# Minibinder designs against a Paracoccaceae transglycosylase

The target was a transglycosylase from Paracoccaceae.

Target sequence: MKTWFALAALAVLTACGGGGDDHVQVERLYPGETVEMRLLIEDAADELDIPEALLHRVIQRESDYRANARNGPYYGLMQILPQTARTMGFRGEPRELLDPRVNLRYAGRYLRGAWLVADGDMDDAVMHYARGYYYTARDRCMLVETGLAQREVNRRCR

Starting binder sequence: MDFLDEFPYNMIQSYKFLKKNDPEAAEKFQKLFDEANESGSEELLKEVIEQFKETVKKVKEALS

Here is the predicted structure of the unmutated complex.
Amino acid sequence: MKTWFALAALAVLTACGGGGDDHVQVERLYPGETVEMRLLIEDAADELDIPEALLHRVIQRESDYRANARNGPYYGLMQILPQTARTMGFRGEPRELLDPRVNLRYAGRYLRGAWLVADGDMDDAVMHYARGYYYTARDRCMLVETGLAQREVNRRCR
Amino acid sequence: MDFLDEFPYNMIQSYKFLKKNDPEAAEKFQKLFDEANESGSEELLKEVIEQFKETVKKVKEALS
């Protein structure tokens, strides 16, 4: 009858999160990445609570850091479909997804869902983002957790 | 339910393949995708996706 899931998100933000080597940070920019873009990606990874490396792998695969990228129905830095972004809470026009801040927010939420389904496996998270994970999330009682639905479809999950 | 989750295939690689092997078809589909997305019609987008998949399949078969 009582659920005890107080998620005590004790985030210990320490100064050692950045490594502490300023020269190494400059050398870690990927081809096509600017310092400004890196700062947006770092902020997104922190806000989404996902590995920064995961964001880099997806961005490199989808747009190679080109915020204005268009390929078929996909938009921007993480090549998100507008309908997917709307599921993640986006309420603007499709062209707004070419803004890297907007793209990172809403495509980032979708990537976090892929990360949760992947249960800490980086390769699986990239695959889930690329192929979609609705049925996997449904079968694992994770539709609410990933933001794909407001309640679970399978009765055994409720 | 997200439309993409009903069609769990990300088409970015298929689009890049088409752009390389039939750039005129890729240009046509880019316009069709833009029109479908801007309209907000999921039905129109599904129709464009199905036509796109068929075209990619034909180009792949022609190259094999």

All structures and binding effects described here were predicted by computation, and none is an experimental result.

## Binder helices 1 and 2 and the target's Asn71–Pro73 loop

Design 1 introduced Met1Val, Asp2Gln, Tyr9Trp and Phe33Trp into the starting binder, the initial working design, and was expected to be a much weaker binder. Phe33, in helix 2, had rested against target Gly72 and Pro73, while the other replaced residues had little or no contact. The variant could not be placed reliably on the target. The larger indole at position 33 may have fitted poorly, but its effect was not isolated.

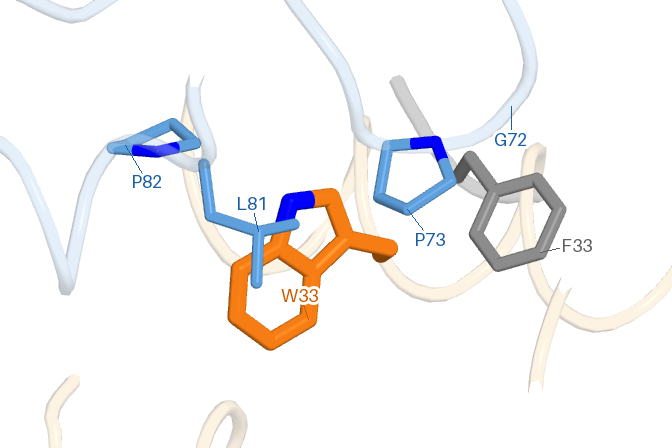
Phe33Trp near target Gly72, Pro73, Leu81 and Pro82, with the old side chain in gray, the new one in orange and target residues in blue. Throughout, dashed lines are the polar contacts of just the one model drawn; the text follows the consensus of the predictions, so the two can differ.

Design 2 carried only Tyr15Leu, in helix 1, and was predicted to bind more weakly. Tyr15 had covered target Asn71 and Gly72, and the leucine variant had no dependable binding mode. Glycine leaves the backbone exposed, so a flat ring probably suited this surface better than a branched side chain.

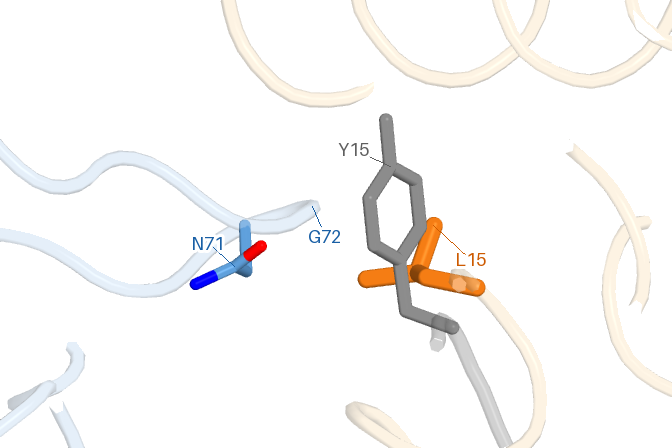
Tyr15Leu beside target Asn71 and Gly72.

Tyr15Arg, in design 3, was also expected to give a weaker binder, and its placement was again uncertain. A flexible, charged arginine was probably a poor replacement for the ring on the uncharged target residues Asn71 and Gly72.

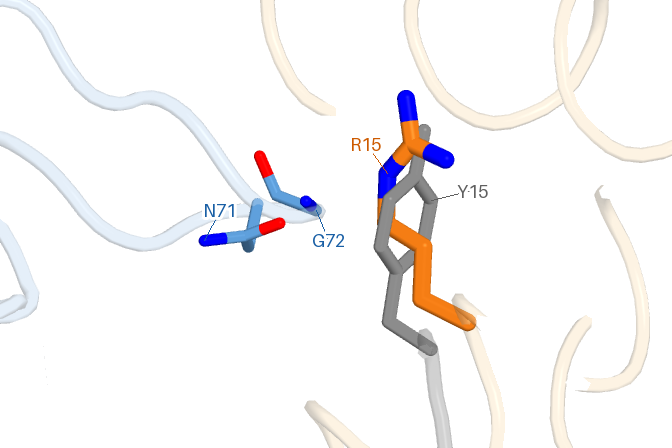
Tyr15Arg next to target Asn71 and Gly72.

Design 4 combined Met1Phe, Phe3Asp, Lys16Met and Gln30Met, and much weaker binding was predicted. Of the replaced residues, only Gln30 in helix 2 had been well engaged, lying against target Gly72 and hydrogen bonding to its backbone. Methionine could not be expected to keep that bond, although without a reliable complex the cause remained open.

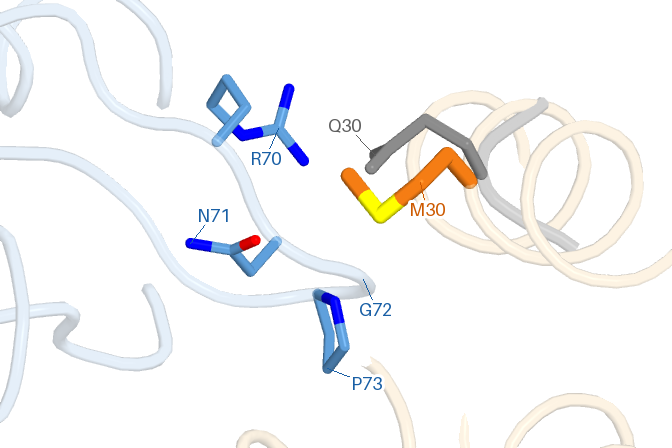
Gln30Met near target Arg70 to Pro73, with the variant overlaid on the earlier design's pose.

With Asp5Met, Tyr15His, Lys16Arg and Asn37Phe, design 5 was expected to be a weaker binder. Asp5 had contacted target Tyr134, and Asn37 in helix 2 had hydrogen bonded to the backbone of target Pro73 while touching Tyr75 and Pro82. The new contacts could not be established. Removing that amide and shrinking the ring at position 15 were both plausible costs.

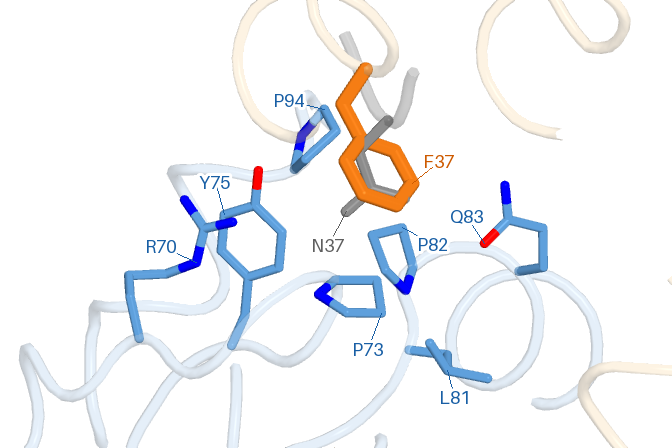
Asn37Phe among target residues including Pro73, Tyr75 and Pro82.

Met1Ile, Leu4Glu, Gln30Met and Leu45Lys made design 6 a much weaker predicted binder, with no trustworthy orientation on the target. It again gave up the Gln30 amide. It also put charges in place of Leu4, which had lain against target Leu81, and Leu45, which had grazed target Pro73 and Gln83. Charges would be costly to bury beside such nonpolar groups.

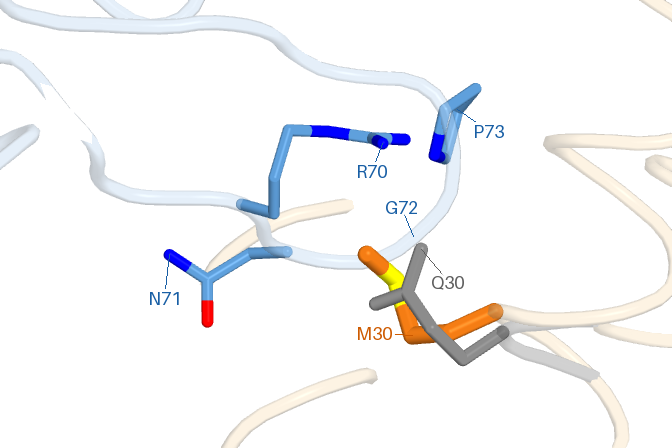
Gln30Met beside target Arg70 to Pro73, with this variant superimposed on the earlier design's pose.

Design 7 carried Tyr15Trp alone and was expected to be a stronger binder. Trp15 met the same target residues as tyrosine, Asn71 and Gly72, so the gain probably came from a broader flat face over the same backbone. That reading also fitted the leucine and arginine results. This became the working design.

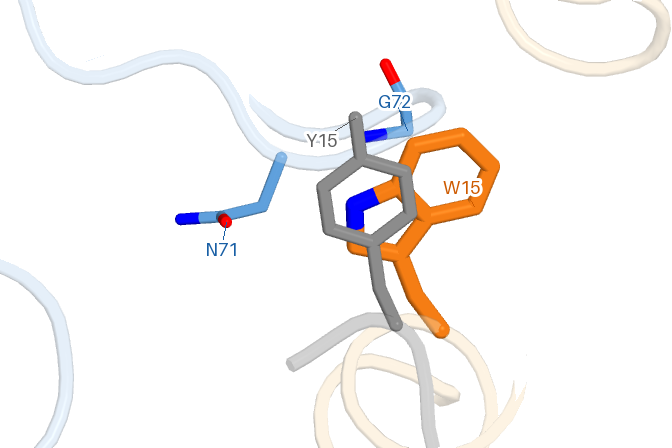
Tyr15Trp against target Asn71 and Gly72.

## The binder's N-terminal loop and the start of helix 1

Design 8 added Glu6Ile, Phe7Glu, Pro8Gln and Ile49Met, and was expected to be a much stronger binder. Pro8, in helix 1, had only brushed target Tyr110, Arg131 and Gly132. Gln8 instead lay against target Tyr74, hydrogen bonded to Glu62 and the Gln79 backbone, and formed a backbone-to-backbone bond with Ala130. Unlike proline, glutamine offers both a backbone NH and a side chain that can donate and accept hydrogen bonds.

Positions 7 and 49 had lacked steady contacts, but Glu7 now leaned on target Arg131, and Met49 reached from helix 3 to target Pro73 and Leu81. Ile6 remained peripheral, like the glutamate before it. Tyr9 lost contact with target Arg131, and Gln30 kept only its hydrogen bond to target Gly72. No substitution could be credited alone, and all four were carried into the new working design.

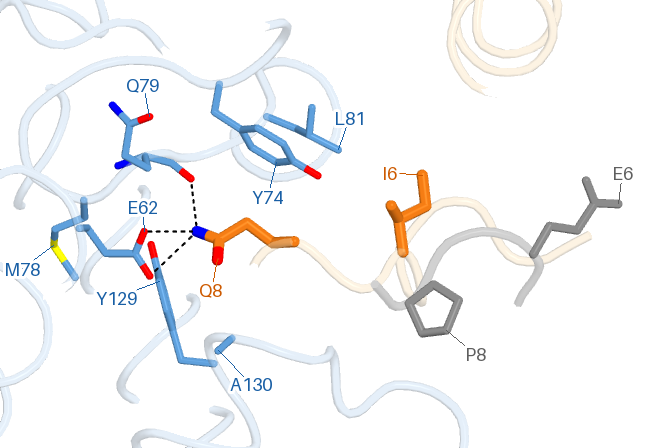
Pro8Gln and Glu6Ile with target residues including Glu62, Tyr74, Gln79 and Ala130, with the old binder overlaid on the new pose.

In design 9, Phe3Leu, Leu4Val, Ile12Val and Leu45Tyr were expected to produce a much weaker binder. In the working design, Phe3 rested on target Leu81 and Gln83, and Ile12 in helix 1 fitted against target Asn71, Tyr74 and Gln79. Both leucines were marginal. Smaller side chains at positions 3 and 12 may have left gaps, but the complex was too uncertain to show this.

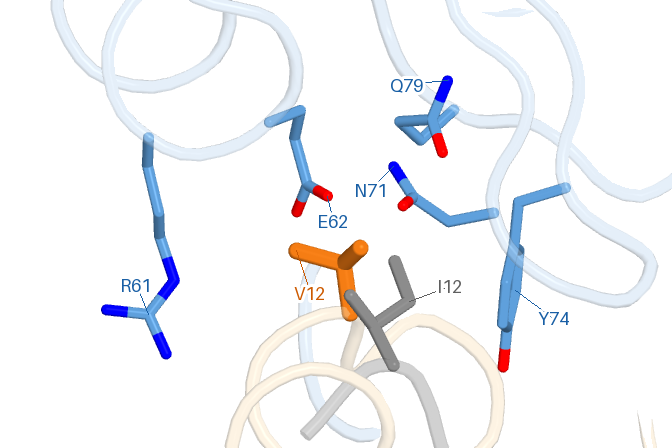
Ile12Val near target Arg61, Glu62, Asn71, Tyr74 and Gln79.

## Binder helix 2 and the surface around target Pro73

Design 10 contained the single substitution Phe33Leu, for which much weaker binding was predicted. Leu33 still met target Gly72 and Pro73, but Met49 lost its contact with target Leu81. These modest changes did not fully explain the size of the effect. Aromatic rings stack well on proline, and Phe33 may also have supported the neighbouring binder side chains.

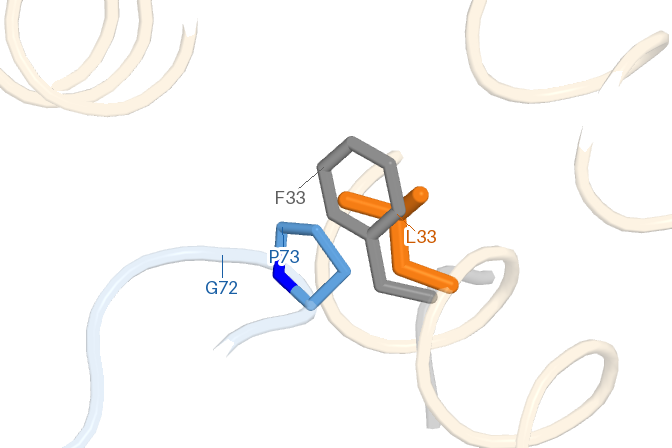
Phe33Leu against target Gly72 and Pro73.

Design 11, with Leu4Asn, Phe33Leu, Glu38Asp and Leu45Phe, was likewise expected to be a much weaker binder. Asn4 was better connected than leucine, hydrogen bonding to target Thr84, Tyr110 and Tyr133 and touching Leu148. Asp38 stayed peripheral, and Gln30 settled back against target Gly72. Phe45 now covered target Pro73 and Leu81, while Met49 lost both. The added contacts evidently did not compensate for Phe33Leu, which had been unfavorable alone.

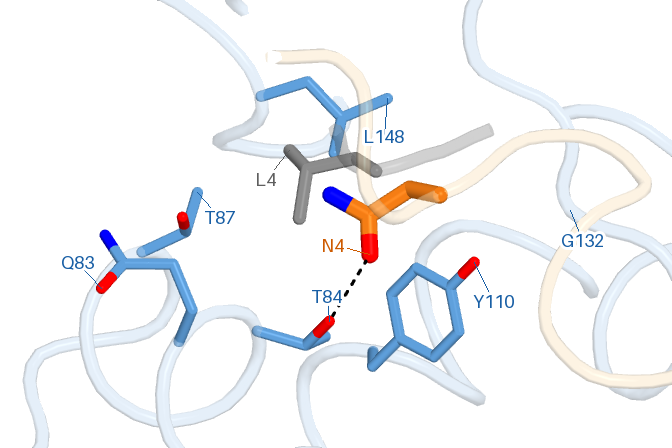
Leu4Asn among target residues including Thr84, Tyr110 and Leu148.

Asp2Leu, Ile12Val, Asn37Arg and Glu42Lys together made design 12 a much weaker predicted binder. Leu2 lost the aspartate's contact with target Tyr134, Val12 retained only target Tyr74, and Lys42 in helix 3 lost the glutamate's hydrogen bond to target Gln83. Arg37 traded the bond to target Pro73 for one to Tyr75 and brought its positive charge close to target Arg70, a likely repulsion.

The binder also shifted. Lys16 gained hydrogen bonds to the backbone of target Arg61 and Glu62, and Lys19 to target Asn71. However, Gln8 lost target Glu62, and Met49 left target Pro73 and Leu81.

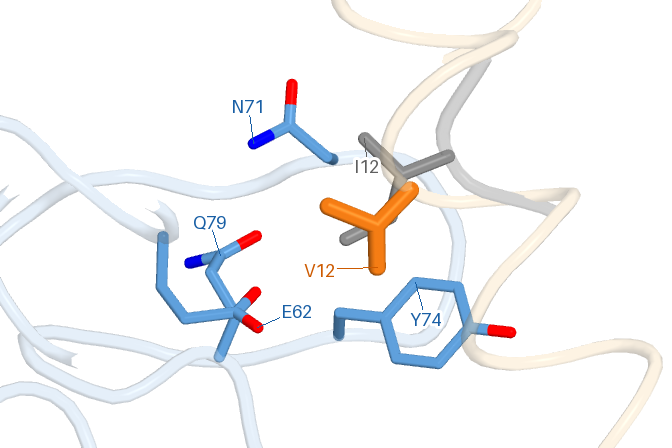
Ile12Val beside target Glu62, Asn71, Tyr74 and Gln79.

## The binder's N-terminal region and target Ala130–Tyr135

Design 13 introduced Leu4Phe and was expected to be about as strong a binder as the working design. Leu4 had made only glancing contacts, including with target Thr84, Tyr110 and Leu148, whereas Phe4 lay against target Tyr134. An aromatic contact in this presumably mobile loop seemed to add little, and the substitution was not retained.

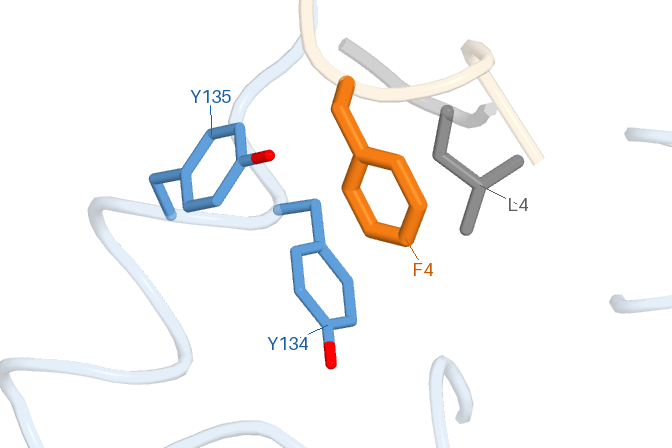
Leu4Phe near target Tyr134 and Tyr135, with the old binder superimposed on the new pose.

For design 14, comprising Gln8Phe, Tyr9Arg, Phe33Tyr and Asn37Tyr, the expectation was a much weaker binder. No reliable complex emerged. Phenylalanine could not reproduce the side-chain hydrogen bonds of Gln8. Tyr9 had rested on target Arg61, with its backbone bonded to target Ala130, so an arginine there risked repulsion. Both helix 2 substitutions also altered contacts with target Pro73, leaving several possible causes.

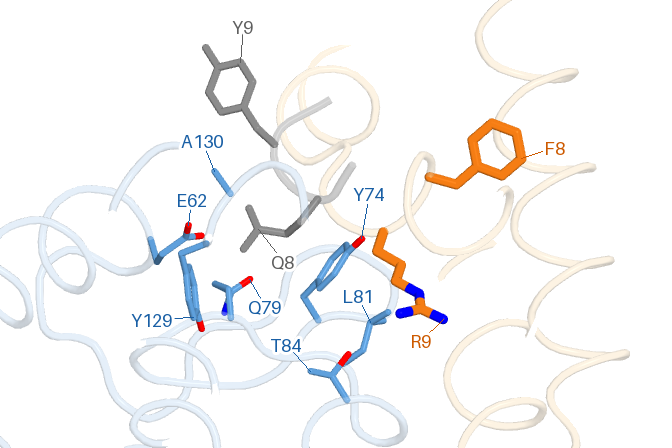
Gln8Phe and Tyr9Arg near target residues including Glu62, Tyr74, Gln79 and Ala130, with the variant overlaid on the earlier design's pose.

Asp5Gly, in design 15, left predicted binding essentially unchanged. Asp5 had lain against target Tyr135, which glycine only skimmed. The aspartate side chain therefore appeared to contribute little, and the working design was kept.

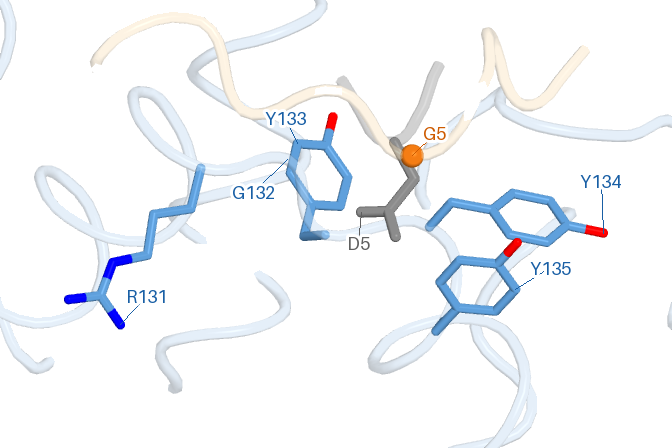
Asp5Gly alongside target Arg131 to Tyr135.

## Binder contacts from target Arg70 to Gln83

Design 16 carried Asp2Glu, Trp15Leu, Gln30Lys and Gly40Pro, and was expected to be a much weaker binder. Leu15 still touched target Asn71 and Gly72, but Lys30 lost the hydrogen bond to the Gly72 backbone, and Ile12 lost target Gln79. Pro40, like the loop glycine it replaced, only grazed target Gln83. Glu2 extended its contact from target Tyr134 to Tyr135, and Asp5 gained hydrogen bonds to the nearby target backbone. These gains apparently counted for less than the changes around target Gly72.

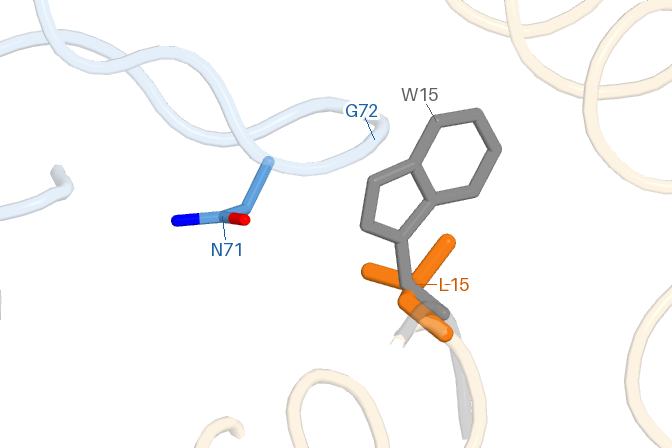
Trp15Leu against target Asn71 and Gly72.

Ile12Met, Phe33Leu, Asp34Ser and Glu38Asp gave design 17 a much lower predicted affinity and an uncertain position on the target. Serine could not preserve the salt bridge from Asp34 to target Arg70, and methionine changed the shape presented to target Asn71, Tyr74 and Gln79. Glu38 had been peripheral. Because Phe33Leu alone had caused a large predicted loss, the other effects could not be judged.

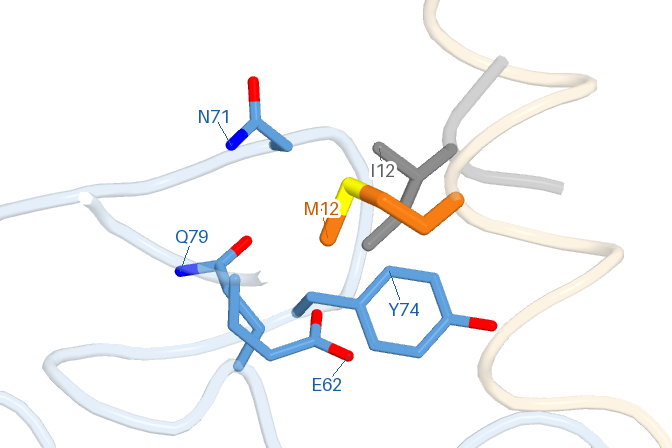
Ile12Met near target Glu62, Asn71, Tyr74 and Gln79.

Design 18 combined Phe3His, Leu4Gln, Trp15Asn and Glu42Thr, and was also expected to be a much weaker binder. His3 lost target Leu81, Asn15 hardly reached target Asn71 and Gly72, and Thr42 no longer hydrogen bonded to target Gln83. Tyr9 lost its bond to target Ala130, and Ile12 lost target Gln79. Gln4 gained contacts with target Leu81, Tyr110 and Gly132, and Gln8 moved against target Ala130, but these seemingly could not offset the smaller side chains elsewhere.

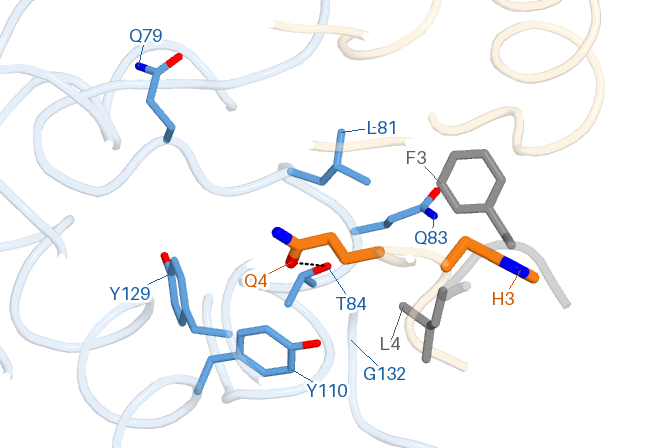
Leu4Gln and Phe3His near target residues including Leu81, Gln83, Tyr110 and Gly132, with the old binder overlaid on the new pose.

Design 19 carried Asn37Tyr alone, and a much weaker binder was predicted. Tyr37 spread over target Pro73, Tyr75, Pro82 and Pro94 and hydrogen bonded to target Gln83, but lacked the asparagine's bond to the Pro73 backbone. The binder shifted, bringing Tyr9 against target Arg131 and Met11 against target Pro73. Meanwhile, Gln8 lost target Glu62 and Tyr74, and Ile12 lost target Asn71. The bulky ring probably gained its local contacts by displacing helix 1.

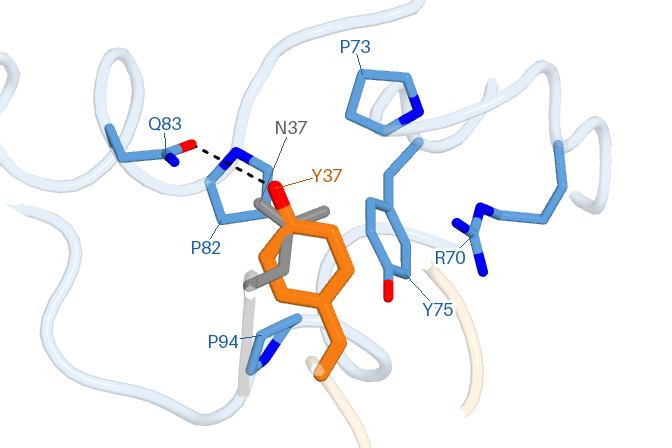
Asn37Tyr among target residues including Pro73, Tyr75, Pro82, Gln83 and Pro94.

## The complete interface

Design 8 was the best overall. It differed from the start by Glu6Ile, Phe7Glu, Pro8Gln, Tyr15Trp and Ile49Met, and was expected to be a much stronger binder, with a confidently modelled interface.

Final binder sequence: MDFLDIEQYNMIQSWKFLKKNDPEAAEKFQKLFDEANESGSEELLKEVMEQFKETVKKVKEALS

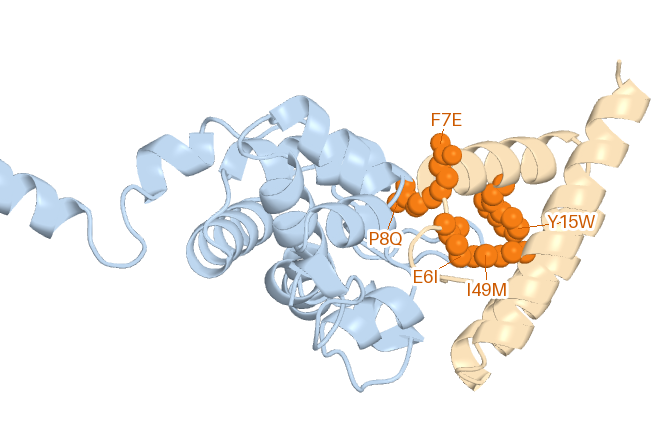
The final complex, with the target in pale blue, the binder in pale orange and side chains that differ from the start as orange spheres.

The predictions favored flat aromatic side chains over the target's Asn71–Pro73 loop and a compact hydrogen-bonding residue beside it. Single substitutions gave the clearest support, favoring tryptophan at binder position 15, phenylalanine over leucine at 33, and asparagine over tyrosine at 37.

Grouped substitutions gave less direct support for the remaining positions. They favored Gln8 bonding to target Glu62, Gln79 and Ala130, with Glu7 against target Arg131 and Tyr9 against target Arg61. Nonpolar contact came from Ile12 at target Tyr74, Phe3 at target Leu81, and Met49 at target Pro73 and Leu81. The favored polar partners were Gln30 for the target's Gly72 backbone, Asp34 for target Arg70, and Glu42 for target Gln83. Binder positions 4 and 5 tolerated phenylalanine and glycine, respectively, without benefit.

The predictions argued against non-aromatic replacements at binder positions 15 and 33, bulk at 37 and, more tentatively, positive charge near target Arg70. Extra contacts were not favored when they came at the expense of those around target Asn71 to Tyr74 or the hydrogen bonds of binder Gln8.